Engineer: A phenylalanine sits midway along a strand of our target, an Fe-S-containing protein from Methanosarcinaceae. How does the 88-residue minibinder meet it?

The target sequence: MIDNTVVIPVQTIDEKINTHFKVKTTTGEIAVMAYRLGDDIMVRSNVCPPCGSIGFSLDNDILICDRCRTTFDAGSGQGIQGACVDYPKESIPFTVSDGNIVMEMDIL

The starting binder: NKKKKKKKIKITKLIIEIDIDEGGKIIATLTLQVEDGNSTTYYSFEMNVNNNDEVEITVLNEEEPPEEVKEFAKENAEALKEFIKKLQ

Predicted structure:
């Protein structure tokens, strides 16, 4: 039995690692990413709809689509340049509890 | 307190993937993106918690990953232990 709570250890984003969390079921798919900017933790949608991206890479304060190379501001999720610039990376609500990033998501 | 050797490889992305099939079977996969200066390689591991409450990882690549990549994967799978147990 799976509840709606997703837990990602904060340590997974140490050393400037962009952590992707994906859930695939027979009916759907959820894709999010988590990363640090300075002291801040960011959690955003990891989807780039126009190009069907499998995720994003983090380069300092720039998110780069792994497929189409469109760039986004990592702090705001707003598009900078590229084919998918009109699809900003939306924030996902989360809390930090006991060293974990905690999100409520419908993962069935 | 041990000094880590200066690595020529760098782990830049960690991908946690949960696949749930029609029967409710759950497979938890950890993939590490590893950059080695000029190239990028992905190493994938299936994660499980056994009956002794120990985290196990199984290499999914045809070729064995470098030892330090396997150690990194194990450390992160251990941190995910309670989440994996909720799925099982």
């Amino acid at each position: 039995m799976i509840d709606n709570t997703v837990v990602i250890p904060v340590q997974t984003i140490d050393e400037k690692i962009n952590t992707h969390f994906k859930v695939k079921t027979t009916t759907g798919e959820i894709a999010v990413m988590a990363y640090r900017l300075g002291d801040d933790i960011m959690v955003r949608s990891n989807v780039c709809p126009p190009c069907g991206s499998i995720g994003f890479s983090l380069d300092n304060d720039i998110l780069i689509c792994d497929r189409c190379r469109t760039t986004f501001d990592a702090g705001s999720g707003q598009g900078i340049q590229g084919a998918c610039v009109d699809y900003p990376k939306e924030s996902i609500p989360f809390t930090v509890s006991d060293g974990n990033i905690v999100m409520e998501m419908d993962i069935l | 307190n041990k000094k880590k050797k200066k690595k020529k490889i760098k782990i830049t992305k960690l991908i946690i993937e949960i696949d749930i099939d029609e029967g409710g079977k759950i497979i938890a996969t950890l993939t590490l993106q590893v950059e080695d200066g000029n190239s990028t390689t992905y190493y994938s591991f299936e994660m499980n918690v056994n009956n002794n409450d120990e985290v196990e990882i199984t290499v999914l690549n045809e070729e064995e990953p470098p030892e330090e990549v396997k150690e990194f994967a194990k450390e992160n799978a251990e941190a995910l232990k309670e989440f994996i147990k909720k799925l099982q």

Analyst: Every structure and outcome here is computed, with nothing measured at the bench. That residue is Phe21. The binder's first strand pairs with the target's backbone from Asn18 to Lys24, while its helix covers the target's Phe21 and Pro9.

Engineer: Binder Leu14 touches target Thr12, Ile15 meets target His20 and Lys22, Glu22 meets target Thr26, and Ala79 meets target Pro9 and Gln11. Should I prioritize L14T/I15F/E22P/A79W?

Analyst: Yes, predicted binding rises, making this the incumbent, the design we build on. Thr14 now meets target Thr19, Phe15 spans target His20, Ile54 and Gly55, and Pro22 stays against target Thr26. Trp79 covers target Ile8, Pro9 and Thr12. The aromatic rings may bury more surface, but no change is isolated.

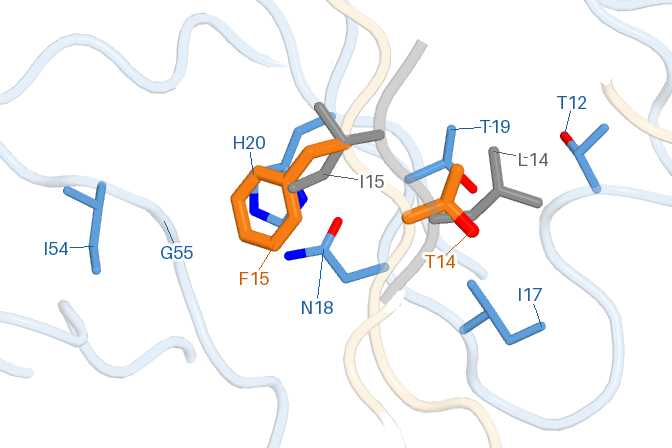
L14T/I15F near target Thr19, His20 and Gly55, with old side chains gray, new ones orange and target residues blue. Here and below, any dashes link polar atoms that lie close in one sampled model; the description keeps to bonds found in a majority of the models.

Engineer: Binder Ile20 pairs with target Lys24 and touches target Thr25. True or false: I20V would boost affinity.

Analyst: True, predicted affinity goes up, and Val20 joins the incumbent. It makes the same contacts with one carbon fewer, so they don't explain the gain.

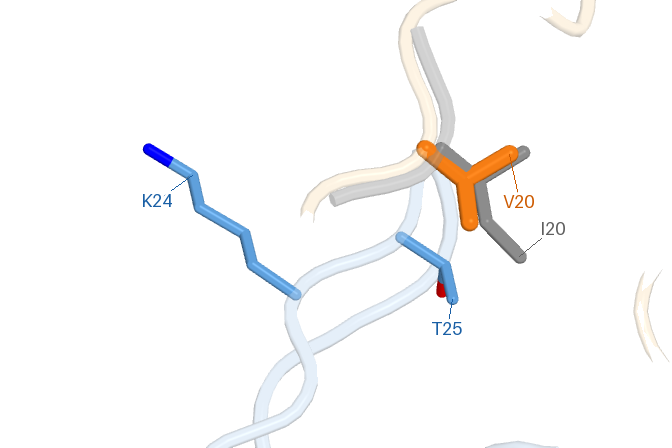
I20V beside target Lys24 and Thr25.

Engineer: Binder Trp79 now also reaches target Phe21, Asn76 grazes target Thr12, and Phe15 and Val20 line the target strand. How's binding affected by F15I/V20L/N76E/W79K?

Analyst: Very negatively, in the prediction. Lys79 meets target Gln11 and Thr12 but leaves the hydrophobic patch, and Ile15 loses target Gly55. Leu20 shifts to target Val23, while Glu76 stays peripheral. Losing both rings plausibly contributes.

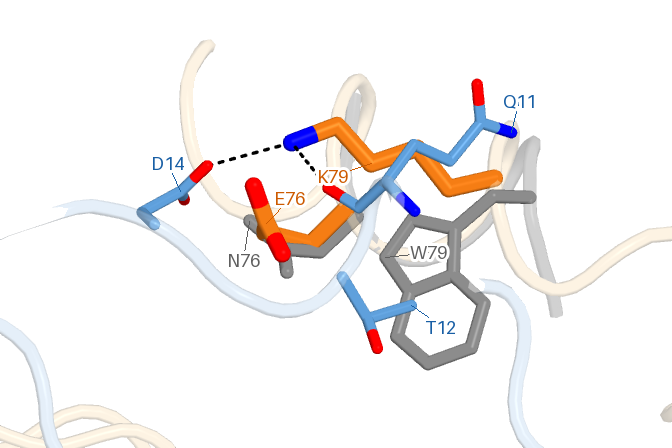
W79K/N76E near target Gln11, Thr12 and Asp14, with the old binder laid onto the new pose.

Engineer: Binder Lys86 forms a salt bridge with target Asp3. Does binding survive K86Y intact?

Analyst: No, it is predicted to weaken. Tyr86 rests against target Met1 and Ile2 and hydrogen-bonds to the former's backbone, which apparently doesn't repay the lost charge pair.

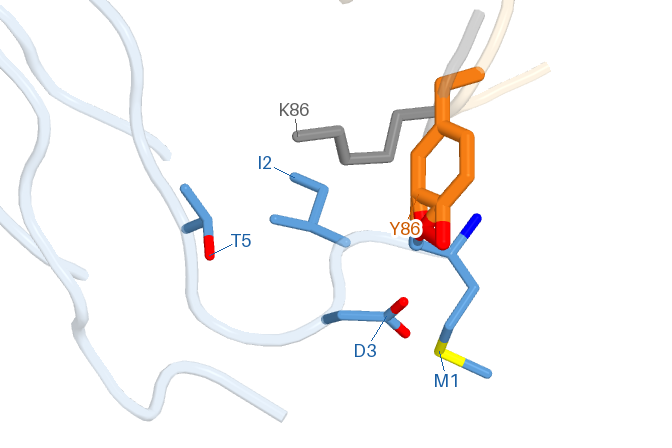
K86Y near target Met1, Ile2 and Asp3.

Engineer: Binder Lys10, Glu17, Asp21 and Leu80 only brush target Glu15, Lys22, Thr26 and Phe21, respectively. Should I prioritize K10E/E17S/D21E/L80M?

Analyst: No, computed binding falls sharply. Met80 settles against target Phe21, Ser17 and Glu21 stay marginal, and Glu10 has no stable partner. Repulsion from target Glu15 is possible, but the contacts don't account for so large a drop.

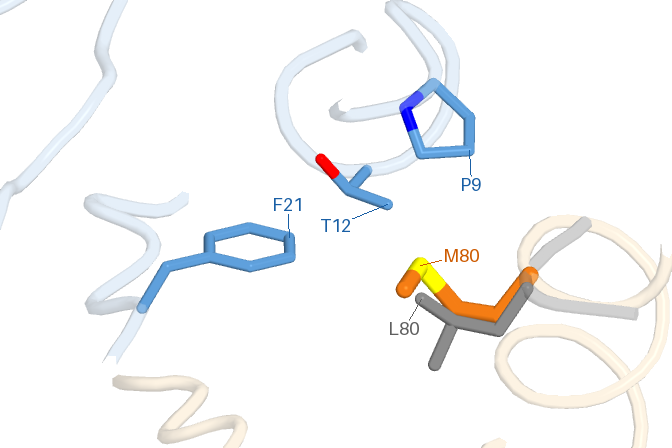
L80M near target Pro9 and Phe21, with the old binder laid onto the new pose.

Engineer: Binder Phe83 covers target Val6, Phe21 and Val23, next to Trp79's patch, while binder Phe15 and Glu17 face target His20 and Lys22. True or false: F15N/E17Y/W79Y/F83P would boost affinity.

Analyst: False; predicted affinity drops steeply, and the variant has no reliable placement. Proline may disrupt the helix, though the other changes could matter too.

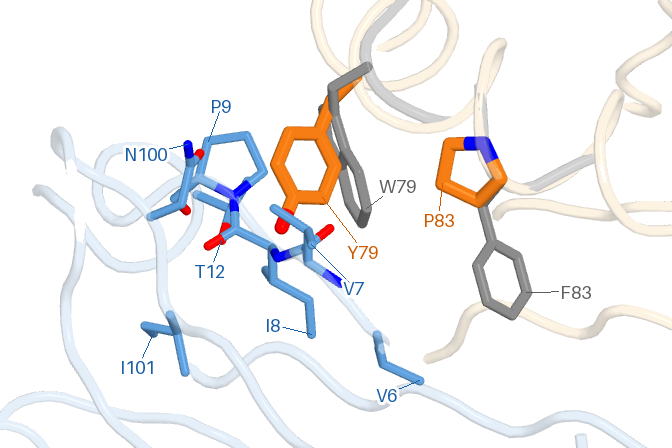
W79Y/F83P laid onto the earlier pose, near target Val6, Ile8 and Pro9.

Engineer: Binder Lys13 lies against target His20, Phe56 and Ser57 and forms a salt bridge with target Asp66. Binder Leu80 skims target Phe21. How's binding affected by K13V/L80D?

Analyst: The predicted effect is strongly negative, with no trustworthy bound structure. Valine cannot make that salt bridge, and aspartate brings charge near a hydrophobic surface. Either could be responsible.

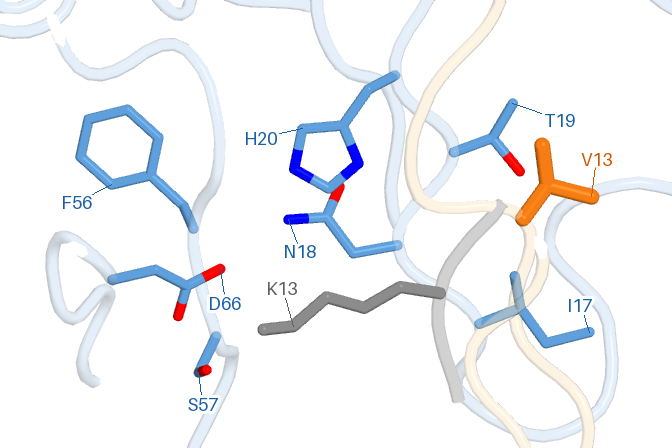
K13V laid onto the earlier pose, near target His20, Ser57 and Asp66.

Engineer: Binder Ile16 touches target Phe21 and pairs with the backbone on either side of it. Does binding survive I16V intact?

Analyst: No, modelled binding weakens. Val16 keeps those contacts, but binder Thr14 stops packing against target Thr19. The smaller side chain may fill this space less snugly.

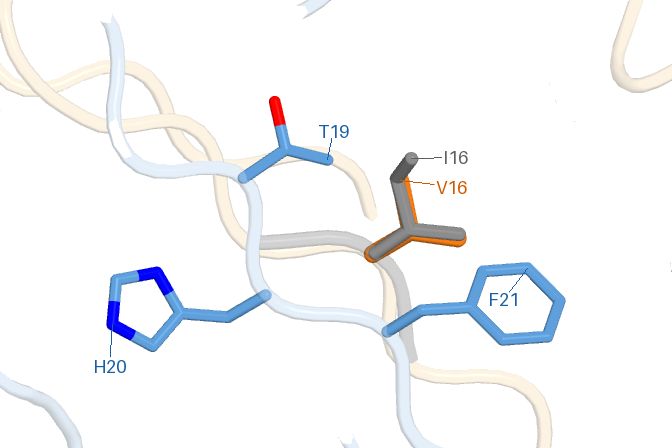
I16V beside target Thr19, His20 and Phe21.

Engineer: Binder Ile16 and Phe83 both contact target Phe21. Is I16L/F83N worth prioritizing?

Analyst: No, expected binding falls a long way. Leu16 turns to target Thr19 and loses its backbone bond to target Lys22, while Asn83 merely grazes target Pro9. Neither now packs against the phenylalanine, a likely cost.

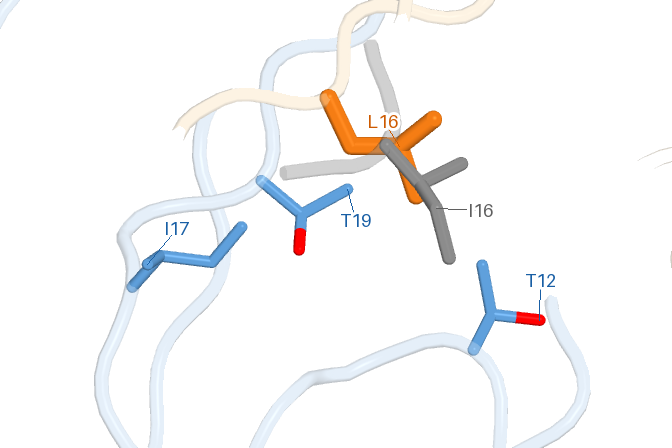
I16L near target Ile17 and Thr19, with the old binder laid onto the new pose.

Engineer: Binder Phe15 and Val20 touch target Gly55 and Thr25, and binder Trp79 and Phe83 share target Phe21. True or false: F15I/V20D/W79K/F83L would boost affinity.

Analyst: False; computed affinity goes far down. Asp20 keeps valine's contacts, but Ile15 holds only target His20, Lys79 holds only target Gln11, and Leu83 hardly reaches the target. Removing three rings probably strips away too much packing.

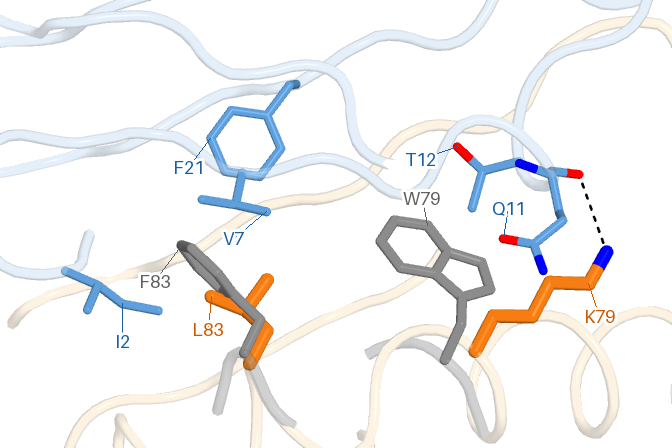
W79K/F83L near target Gln11 and Phe21, with the old binder laid onto the new pose.

Engineer: Binder Val20 sits on target Thr25, and Trp79 on target Ile8, Pro9, Thr12 and Phe21. How's binding affected by V20I/W79L?

Analyst: Negatively, by a wide predicted margin. Ile20 keeps the same contacts but undoes an earlier gain. Leu79 reaches only target Pro9 and Gln11, suggesting that this patch needs breadth as well as hydrophobicity.

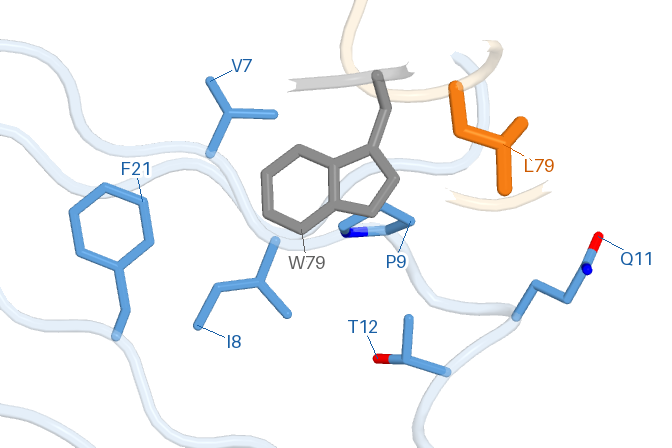
W79L near target Ile8, Pro9, Gln11 and Phe21.

Engineer: Binder Lys13 pairs with target Asp66, and Ile18 touches target Phe21 within the strand pairing. Does binding survive K13H/I18D intact?

Analyst: No, it is predicted to weaken greatly, leaving no dependable pose to inspect. Histidine is shorter than lysine and mostly neutral, and aspartate is costly to bury, so both are suspects.

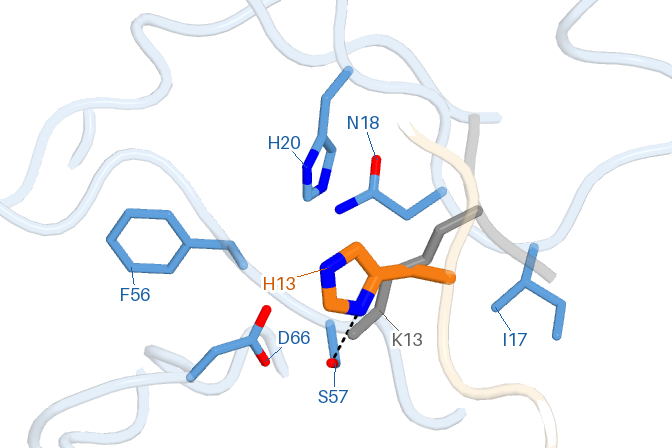
K13H near target His20, Ser57 and Asp66.

Engineer: Take those two binder positions again, plus Glu17 and Leu80, which brush target Lys22 and Phe21. Should I prioritize K13T/E17Q/I18V/L80K?

Analyst: No, predicted binding falls heavily, and the variant's placement is uncertain. Losing the charge pair with target Asp66 would fit, but four simultaneous changes obscure the cause.

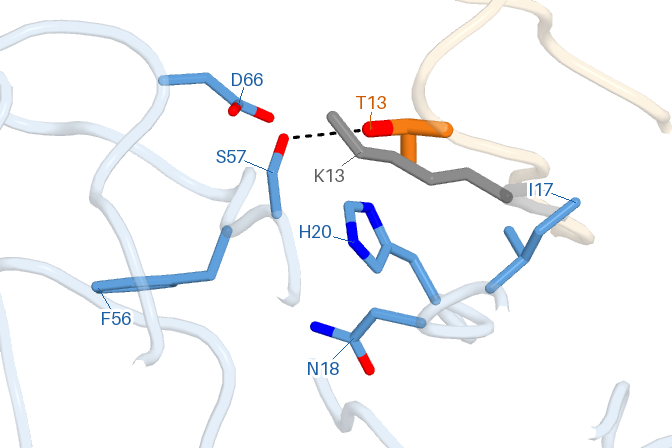
K13T near target Phe56, Ser57 and Asp66.

Engineer: Binder Lys13 and Lys86 pair with target Asp66 and Asp3, Trp79 covers the patch around target Pro9, and Ile84 has no lasting contact. True or false: K13R/W79A/I84V/K86R would boost affinity.

Analyst: False; modelled affinity goes down. The arginines preserve both salt bridges and Val84 stays uninvolved, but Ala79 touches only target Pro9. Lost tryptophan packing is a plausible cause.

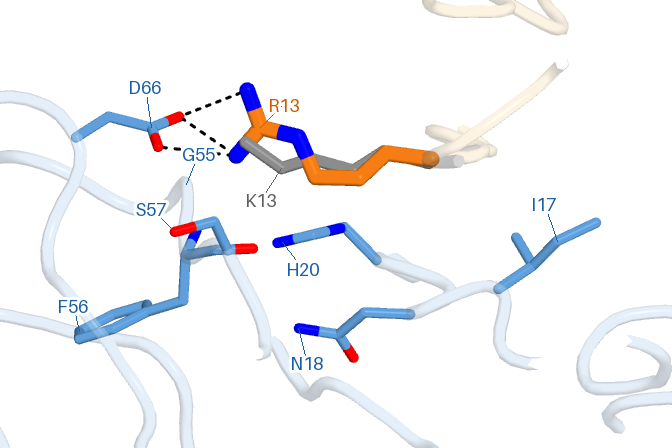
K13R near target His20, Phe56 and Asp66.

Engineer: Binder Lys13, Phe15 and Ile16 engage target Asp66, His20 and Phe21, while Asp19 skims target Lys24. How's binding affected by K13Q/F15N/I16K/D19Q?

Analyst: Very negatively, the prediction says, and no credible pose emerges. Removing a salt bridge while making two packing residues polar probably undermines the strand's grip.

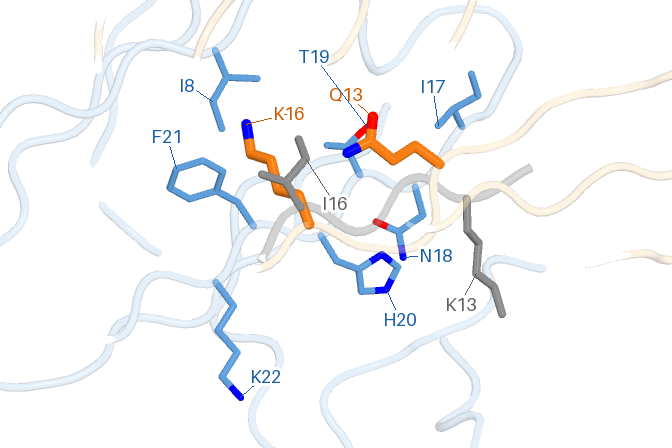
I16K/K13Q laid onto the earlier pose, near target Thr19, His20 and Phe21.

Engineer: Binder Trp79 and Phe83 together cover target Val6, Ile8, Phe21 and Val23. Does binding survive W79Y/F83L intact?

Analyst: No, it weakens in the prediction. Tyr79 touches target Pro9 and Gln11, and Leu83 keeps only target Phe21. The smaller pair seems to leave hydrophobic surface uncovered.

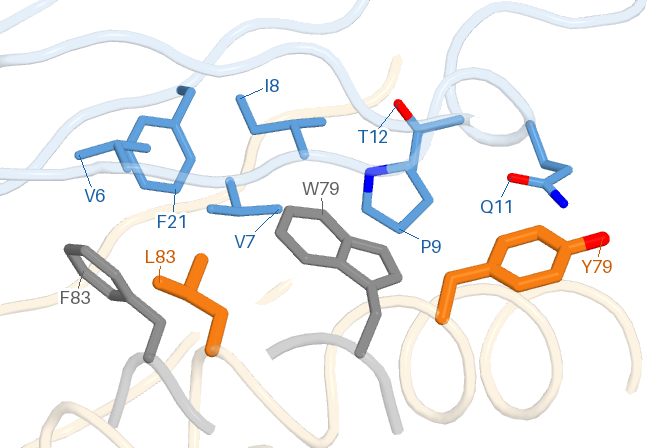
W79Y/F83L near target Pro9, Gln11, Phe21 and Val23.

Engineer: Binder Ile16 rests on target Phe21, which binder Leu80 only brushes. Should I prioritize I16Y/L80I?

Analyst: Yes, predicted binding rises, and this variant becomes the incumbent. Tyr16 keeps the backbone pairing and spans target Thr19 and Phe21, while binder Thr14 now hydrogen-bonds to that threonine. Ile80 remains marginal. The ring may fill the space better, although the two changes aren't separated.

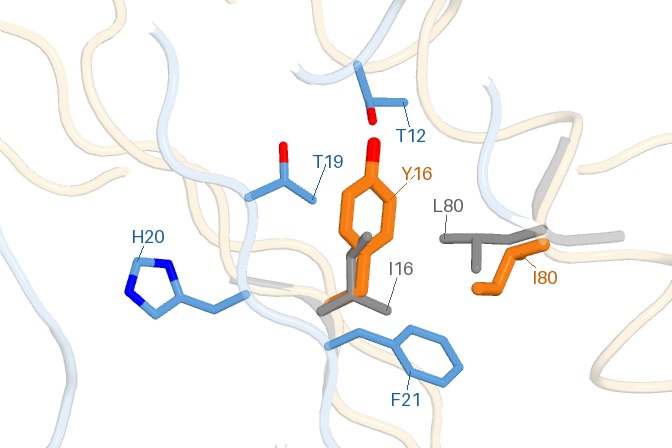
I16Y/L80I near target Thr19, His20 and Phe21.

Engineer: Binder Thr14 makes that hydrogen bond and pairs with the backbone of target Asn18 and His20. True or false: T14Y would boost affinity.

Analyst: False; expected affinity drops sharply. Tyr14 touches target Thr12, Ile17 and Thr19, but the hydrogen bonds to target Asn18 and Thr19 disappear. Binder Phe72 and Trp79 also lose target Ile17 and Ile8, respectively, so the ring probably crowds its neighbors.

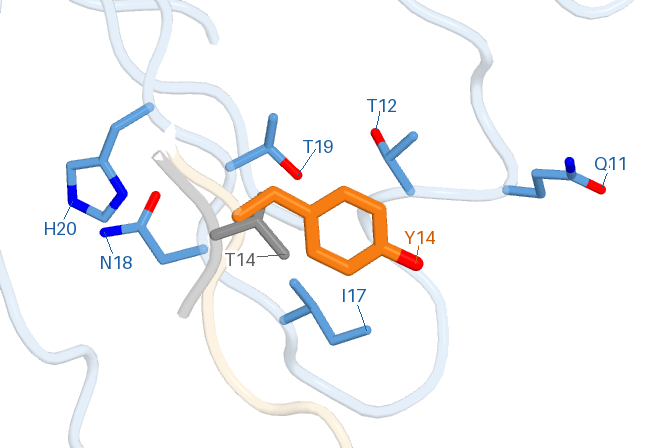
T14Y near target Thr12, Ile17, Asn18 and Thr19.

Engineer: Which design comes out best overall?

Analyst: The incumbent, carrying L14T/I15F/I16Y/I20V/E22P/A79W/L80I. It is predicted to bind far better than the start, with a confidently modelled interface.

Its sequence: NKKKKKKKIKITKTFYEIDVDPGGKIIATLTLQVEDGNSTTYYSFEMNVNNNDEVEITVLNEEEPPEEVKEFAKENAEWIKEFIKKLQ

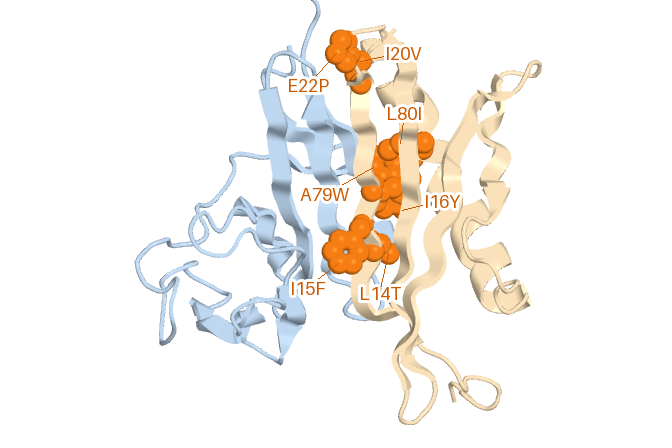
The final complex, with the target pale blue, the binder pale orange and side chains that differ from the start as orange spheres.

Engineer: So what does this target want from a binder?

Analyst: The predictions favor a strand paired with target Asn18 through Lys24. On that binder strand, they favor a long, positive side chain at 13 for target Asp66, a small polar threonine at 14, and aromatics at 15 and 16 over target His20 and Phe21. Position 18 stays hydrophobic, and valine beats isoleucine at 20.

On the binder's helix, they favor broad rings, Trp79 and Phe83, over the hydrophobic patch around target Phe21. Lysine is preferred to tyrosine at 86, where it ends up hydrogen-bonded to target Thr5.

They argue against a bulky ring at binder position 14 and a smaller side chain at 16. Variants that lose the charge at 13, shrink 79 or 83, or put charge at 16, 18 or 80 also fare worse, though that evidence comes from combined changes.